A protein surface that sets greasy side chains among charged and polar ones poses a double problem. A binder must cover the hydrocarbon closely enough to exclude water, yet leave each polar group either a partner or access to solvent. The site considered here, on a single-stranded DNA-binding protein from Streptococcaceae, is such a surface, and the binder is a nanobody of 121 residues.

The target sequence is MTSTKLSITLDEMIKDKIKTIASSQCLSVNGYVMSLIIKDMKKNGYPDIDKKQIDYFKDIKKQLSIFPSGIDFTIESLFGKQNWNQINADERRALGKDFAQKVANGQLSGVIKIGKDSSHKTWYRK

The starting nanobody is QVQLVESGGGSVQAGGSLRLSCAASGVNLDNAALGWFRQAPGKQREFVAAIMVINGDTYYADSVKGRFTITRDNAKNTMYLQMDSLKPEDTAVYYCNAEVADDDANVDDYWGQGTQVTVSS

Backbone model:
């Protein structure tokens, strides 16, 4: 799967409000807008539009639940390098952002952000 | 009935080697983390090594990294801990552990009864 761009023209006040709302939810503007689009698409006959992302995150939660405590990890560690590299790059980026958001919001109990390494990978510990 | 049975413990001189085995029965390990913990007298149980069954990745405590190797024989439902360059500090009861996740990420936690490892100076 590949990502592509769709451009829309927005009233400046609406654009500014979207930025504010997204920031208040710790989301990028793109992340916030996509969440709204997905929610509406589910209501309009596409209930499984984000199933692949949900299924990947279920796998992440399983592996996280049994990952050794006190050992630093990246989201790639939860898949293993070979499996991680078979996931589409846009999907890997989305999974990484979703995981980071859930850690920051306390939705992944006991997981803390350690920091970023020189390759810009984010490290965690449970 | 789930059982984890350790073997291979014993006494050895510093610098020597031992290989621990853990045979598992009565449990599906497809979504498991298999590992070893140890407890020295008067100390808390500490993590030694783990292998993630789904991808074969291994993890080690810093104190044993480079000296211990965890492996798994899928055909025999058995895991091993090869312990090389043993030190007196490695003296402990070693416990086999399996943590098994279900589809809802609930974890069942299984332990063996332990095997003694003693390393003499």
């Amino acid at each position: 799967m590949t990502s592509t761009k769709l451009s829309i023209t927005l009233d400046e006040m609406i654009k500014d409000k979207i930025k504010t709302i997204a920031s208040s939810q710790c989301l990028s503007v793109n992340g916030y807008v996509m969440s709204l689009i997905i929610k509406d698409m589910k209501k309009n006959g596409y209930p499984d539009i984000d199933k692949k992302q949900i299924d990947y995150f279920k796998d992440i939660k399983k592996q996280l639940s049994i990952f050794p405590s006190g050992i630093d990890f990246t989201i790639e560690s939860l898949f293993g390098k070979q499996n991680w590299n078979q996931i589409n790059a846009d999907e890997r980026r989305a999974l990484g952002k979703d995981f980071a958001q859930k850690v920051a919001n306390g939705q992944l109990s006991g997981v803390i952000k350690i920091g970023k390494d020189s390759s810009h990978k984010t490290w965690y510990r449970k | 009935q789930v059982q984890l049975v350790e073997s291979g413990g014993g006494s050895v001189q510093a610098g020597g080697s031992l290989r621990l085995s853990c045979a598992a029965s009565g449990v599906n390990l497809d979504n498991a983390a298999l590992g070893w913990f140890r407890q020295a007298p008067g100390k808390q149980r500490e993590f030694v090594a783990a292998i993630m069954v789904i991808n074969g990745d291994t993890y080690y405590a810093d104190s044993v990294k480079g000296r211990f190797t965890i492996t798994r024989d899928n055909a025999k439902n058995t895991m091993y801990l090869q312990m090389d360059s043993l030190k007196p500090e490695d003296t402990a009861v070693y416990y086999c552990n399996a943590e098994v996740a279900d589809d809802d990420a609930n974890v069942d936690d299984y332990w063996g009864q332990g095997t003694q490892v003693t390393v003499s100076s």

Every complex described is a computer model, and every binding outcome is a prediction drawn from it. Residues are numbered sequentially along each chain, without an antibody numbering scheme.

On the target, a helix bearing Lys61, Lys62, Gln63, Ser65 and Ile66 leads into a loop with Phe67, Pro68 and Ile71. Nearby, a helical stretch from Ser77 to Phe79 ends at Gly80. The nanobody meets this surface mainly through CDR2 and CDR3, helped by Ala33 in CDR1 and Phe47 in the framework. Each design is made from, and compared with, the best so far, called the baseline.

Consider I54E together with A101V. In CDR2, Ile54 rests against the target's Gln63, while Ala101 in CDR3 only grazes the target's Lys62, Ser65 and Ile66. Predicted affinity is lowered relative to the baseline, and the pair is dropped. The model yields no trustworthy arrangement of the complex, so new contacts cannot be read, and neither substitution can be blamed alone.

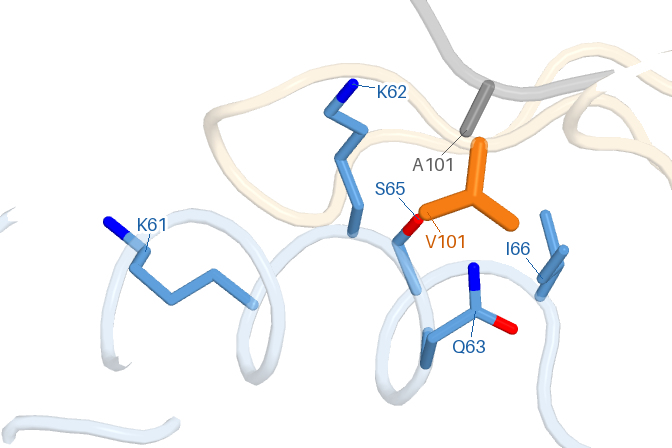
A101V, laid onto the earlier pose near the target's Lys62, Ser65 and Ile66, with the old side chain gray, the new one orange and target residues blue. Throughout, dashed lines are the polar contacts of just the one model drawn; the discussion ignores those that don't recur across predictions.

The next design combines Y59F and D102E. Tyr59 in CDR2 lies against the target's Phe67 and Ile71, and Asp102 in CDR3 brushes its Lys62. Carrying both, the binder is expected to attach far less firmly, and its placement becomes uncertain. Removing a hydroxyl and lengthening an acid seem modest changes, but this design cannot apportion their cost. Neither is kept.

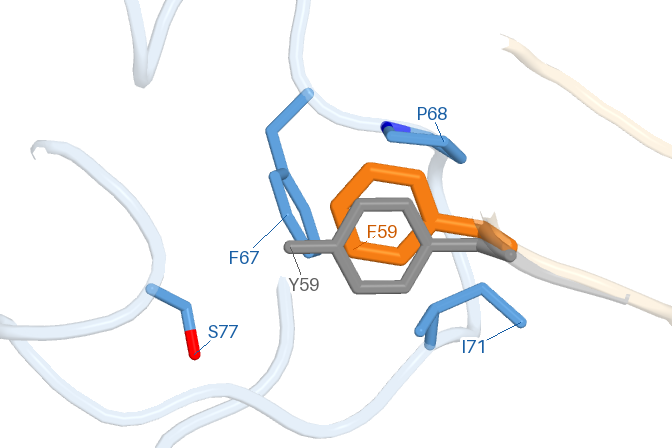
Y59F, laid onto the earlier pose beside the target's Phe67, Pro68 and Ile71.

The binder is next changed by V100I, at a CDR3 residue that just reaches the target's Ile66. The computed result is essentially no net effect. Isoleucine makes the same glancing contact, so its extra carbon apparently covers little more of the target. Valine stays.

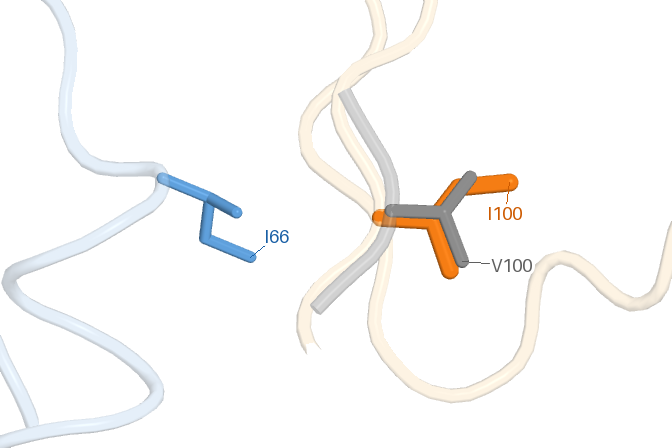
V100I near the target's Ile66.

Met52 in CDR2 fits against the target's Ile66 and Phe67. Given M52V, the binder is predicted to bind far worse, and no reliable pose emerges. Both residues are hydrophobic, but methionine is long and flexible, whereas valine branches close to the backbone and probably cannot span the same gap. Methionine is retained.

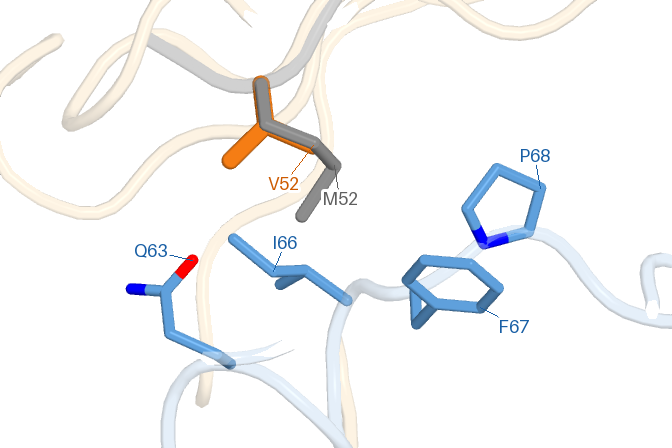
M52V, laid onto the earlier pose beside the target's Gln63, Ile66 and Phe67.

Another design carries A105T, replacing a CDR3 alanine that sits against the target's Lys61. It underperforms the baseline in predicted binding and is set aside. With the complex poorly defined, the cause is conjectural, though a branched, polar side chain may crowd a space that suits a methyl group.

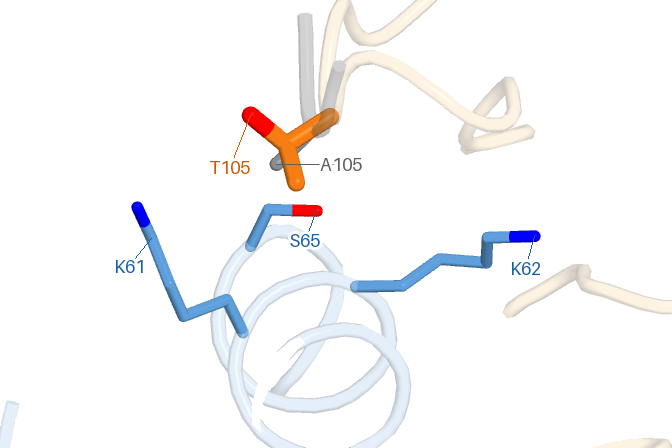
A105T beside the target's Lys61, Lys62 and Ser65.

Now consider D57T with Y59F, both in CDR2. Asp57 lightly touches the target's Ser77 and Gly80, and Tyr59 covers its Phe67 and Ile71. Modelled affinity falls steeply, no dependable pose is found, and the baseline stands. Both pairs containing Y59F have fared badly, which casts suspicion on it without isolating it.

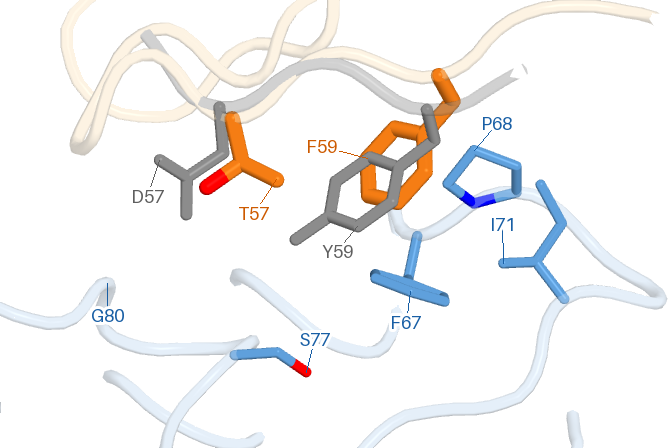
Y59F and D57T with the target's Phe67, Ile71, Ser77 and Gly80.

D57A alters only the aspartate that skims the target's Ser77 and Gly80. Carrying it, the binder is predicted to attach less firmly, again without a settled position. Such light contacts do not explain the loss; the aspartate may instead help shape CDR2. It remains in place.

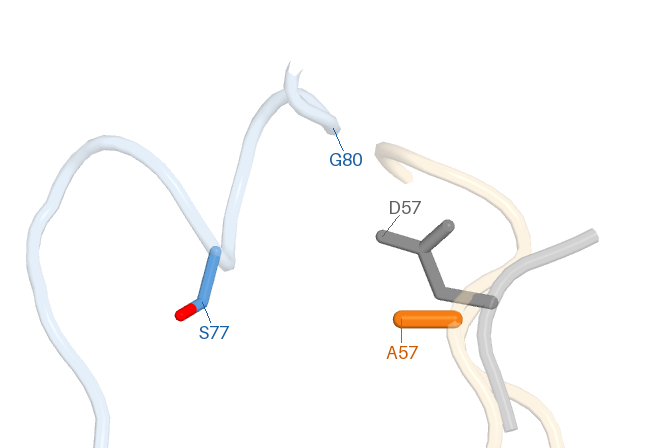
D57A, laid onto the earlier pose near the target's Ser77 and Gly80.

The binder is then changed by N55V, where the CDR2 asparagine lies against the target's Gly80. What follows is an enhancement of predicted binding, and this design becomes the baseline. Val55 keeps Gly80 and also reaches the target's Gln63 and Phe79. Elsewhere in the binder, Asn31 gains a hydrogen bond to Gln63, while Ile54 eases away from it. A compact nonpolar side chain plausibly suits the surface around Phe79 better than an amide, which must shed water to be buried, and the new hydrogen bond may contribute too.

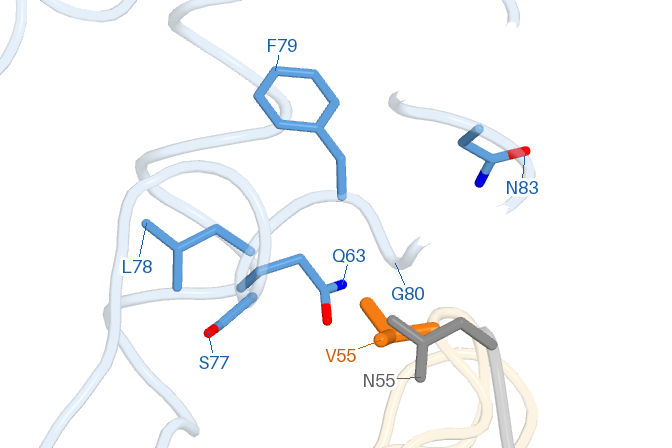
N55V among the target's Gln63, Phe79 and Gly80.

N31I replaces the CDR1 asparagine that now hydrogen-bonds to the target's Gln63. With this substitution the binder is expected to bind worse, so asparagine is kept. Ile31 makes only faint contact with the target's Lys62, Gln63 and Ile66. The likely cost is the hydrogen bond, which a hydrocarbon cannot form and which loose packing does not repay.

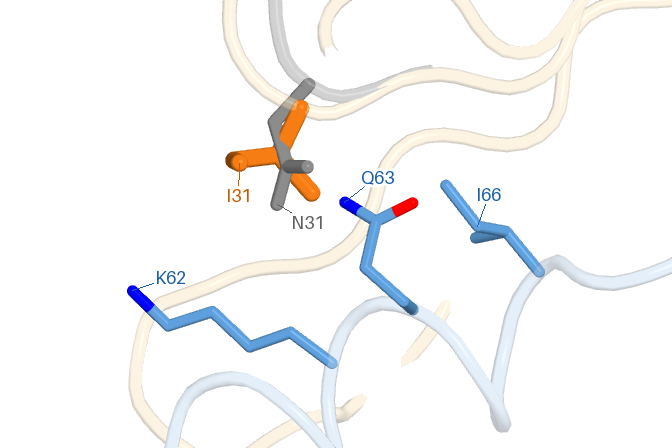
N31I near the target's Lys62, Gln63 and Ile66.

The neighboring Ala32 has only marginal contact with the target's Ile66. A design carrying A32M falls short of the baseline in computed binding and is discarded. The nanobody adopts a different pose, with Met32 just reaching the target's Lys97, outside the original site. This suggests that the original arrangement has no room for a long side chain here.

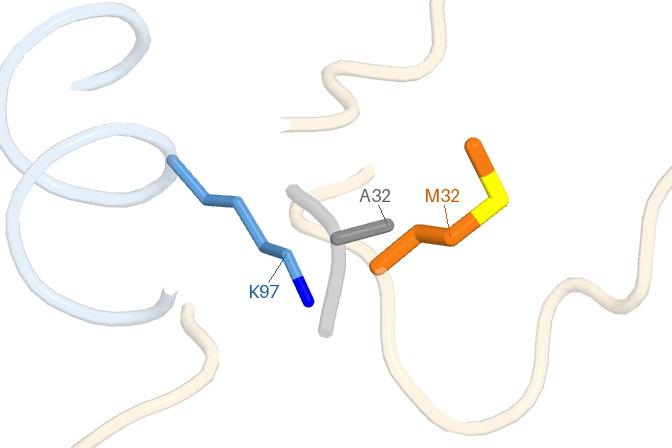
A32M near the target's Lys97, with the old binder laid onto the new pose.

Consider D109E, at a CDR3 position with no persistent contact with the target. Predicted affinity is neither appreciably raised nor lowered. Glutamate likewise finds no steady partner, as is reasonable when the charge is conserved away from the interface. The baseline is unchanged.

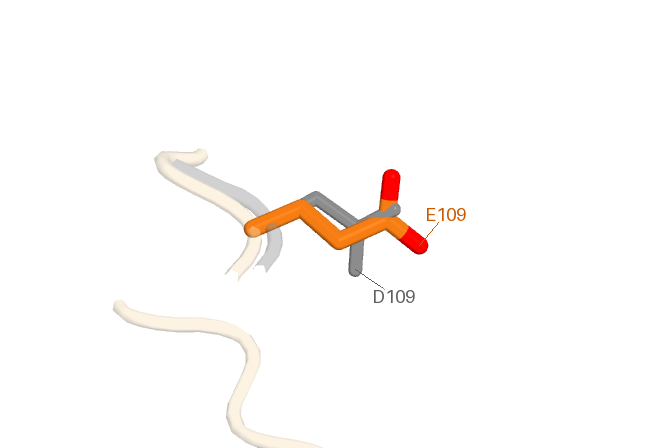
D109E, with no target residue close enough to be drawn.

Glu99 in CDR3 lies against the target's Ile66. Carrying the charge reversal E99K, the binder is modelled as attaching more firmly, and this becomes the new baseline. Lys99 leans on the same isoleucine, so the contacts do not account for the gain. One possibility is that lysine's longer hydrocarbon stem covers Ile66 better; another is that it eases repulsion within an acidic CDR3.

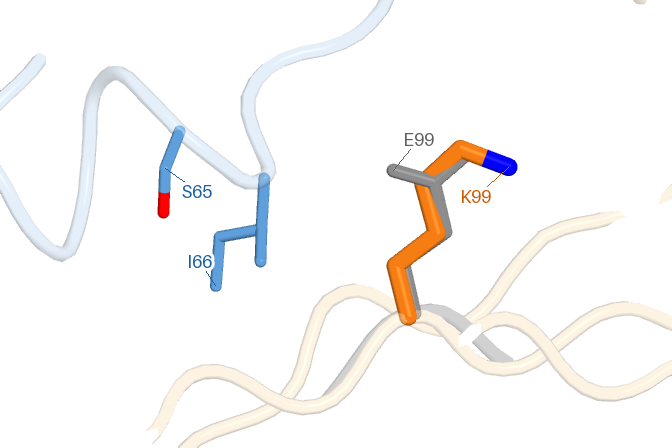
E99K beside the target's Ser65 and Ile66.

The binder is now changed by Y59F alone, at the tyrosine covering the target's Phe67 and Ile71. The predicted consequence is impairment, and tyrosine stays. Phe59 retains both contacts. Elsewhere, the binder's Met52 picks up the target's Gln63, and Ala101 replaces Ala105 against the target's Lys62, which Ala105 meets in the current baseline. The hydroxyl therefore seems to matter, perhaps by helping to seat the binder, although no hydrogen bond from it to the target is evident.

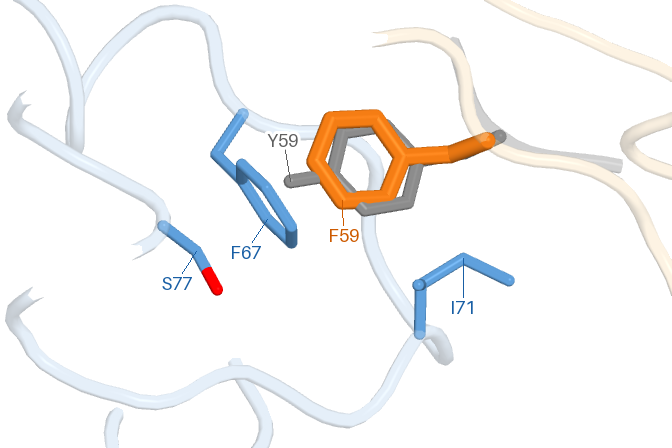
Y59F beside the target's Phe67, Ile71 and Ser77.

Y59K removes the ring that rests on the target's Phe67 and Ile71. Given this substitution, the binder is predicted to bind far worse, and it is not adopted. Lys59 still meets Phe67 but loses Ile71, and the binder's Ala101 again displaces Ala105 at the target's Lys62. A narrow, charged chain is presumably a poor cover for this hydrophobic loop. Taken with Y59F, this suggests that both ring and hydroxyl contribute.

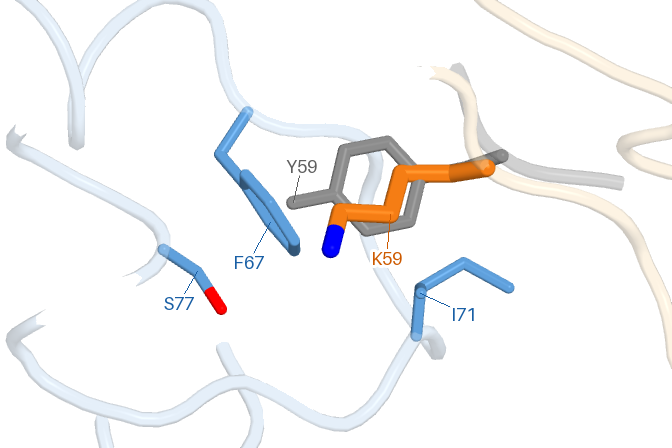
Y59K beside the target's Phe67, Ile71 and Ser77.

A further design carries I54S and A101V. Ile54 by now only grazes the target's Gln63, and Ala101 sits at the fringe of its Lys62, Ser65 and Ile66. This design outperforms the baseline in predicted binding and replaces it. Ser54 hydrogen-bonds to Gln63, while Val101 settles against Lys62 and Ile66. Each change makes chemical sense, supplying a polar partner for an amide or extra hydrocarbon beside an isoleucine, but neither can be credited alone. The earlier loss with A101V involved glutamate at position 54 and a different baseline, so it did not establish that valine is unsuitable.

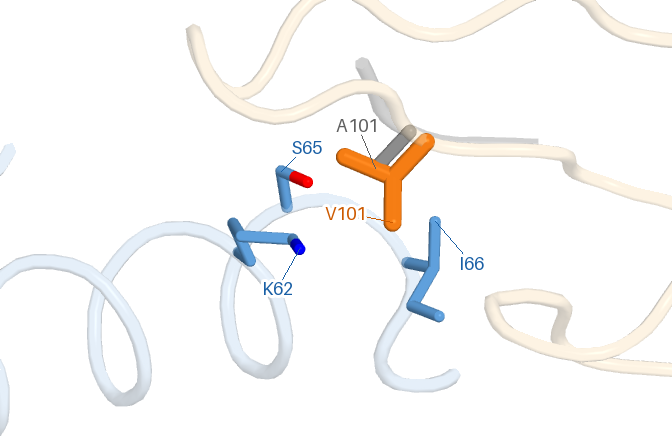
A101V beside the target's Lys62, Ser65 and Ile66.

Consider D103S, which replaces a CDR3 aspartate forming a salt bridge with the target's Lys62. Computed affinity is about the same, and the baseline keeps its aspartate. Ser103 is left in only slight contact with the lysine. The bridge apparently adds little, as often happens when charged groups can interact nearly as well with water.

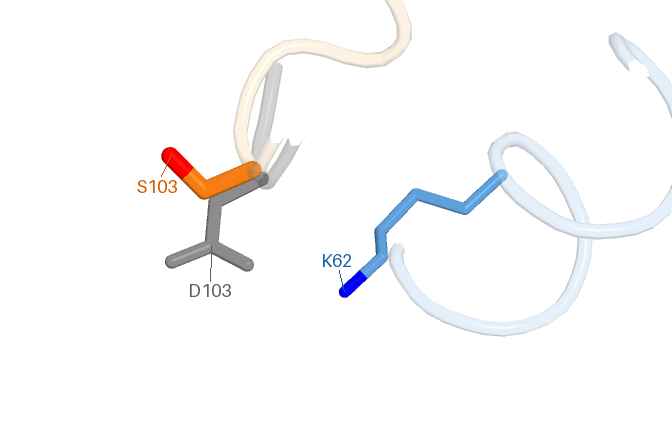
D103S near the target's Lys62.

The best design overall thus carries I54S, N55V, E99K and A101V. It is predicted to bind far better than the starting nanobody, though its modelled interface is only moderately certain.

Its sequence is QVQLVESGGGSVQAGGSLRLSCAASGVNLDNAALGWFRQAPGKQREFVAAIMVSVGDTYYADSVKGRFTITRDNAKNTMYLQMDSLKPEDTAVYYCNAKVVDDDANVDDYWGQGTQVTVSS

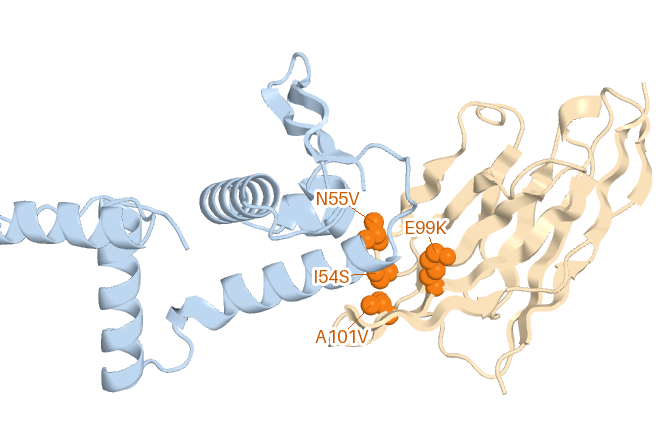
The whole final complex, with the target pale blue, the binder pale orange and side chains that differ from the start as orange spheres.

For this target, the predictions favor close hydrophobic cover of Ile66, Phe67, Pro68 and Ile71. In the binder, that means a long, flexible methionine at 52 and a tyrosine, hydroxyl included, at 59, supported by Ala33, Phe47 and Val107, which were not varied. Lysine is preferred to glutamate at 99, and a compact valine at 55 suits the target's Phe79 and Gly80. The target's Gln63 appears to want hydrogen-bonding partners, such as the binder's Asn31 and Ser54, the latter favored in combination with Val101 against the target's Lys62 and Ile66.

The models argue against enlarging the binder's Ala32 or Ala105, shortening Met52, replacing Asp57 or Tyr59, or making position 31 hydrophobic. Conservative substitutions at binder positions 100 and 109 make little predicted difference, and even the salt bridge from Asp103 appears dispensable.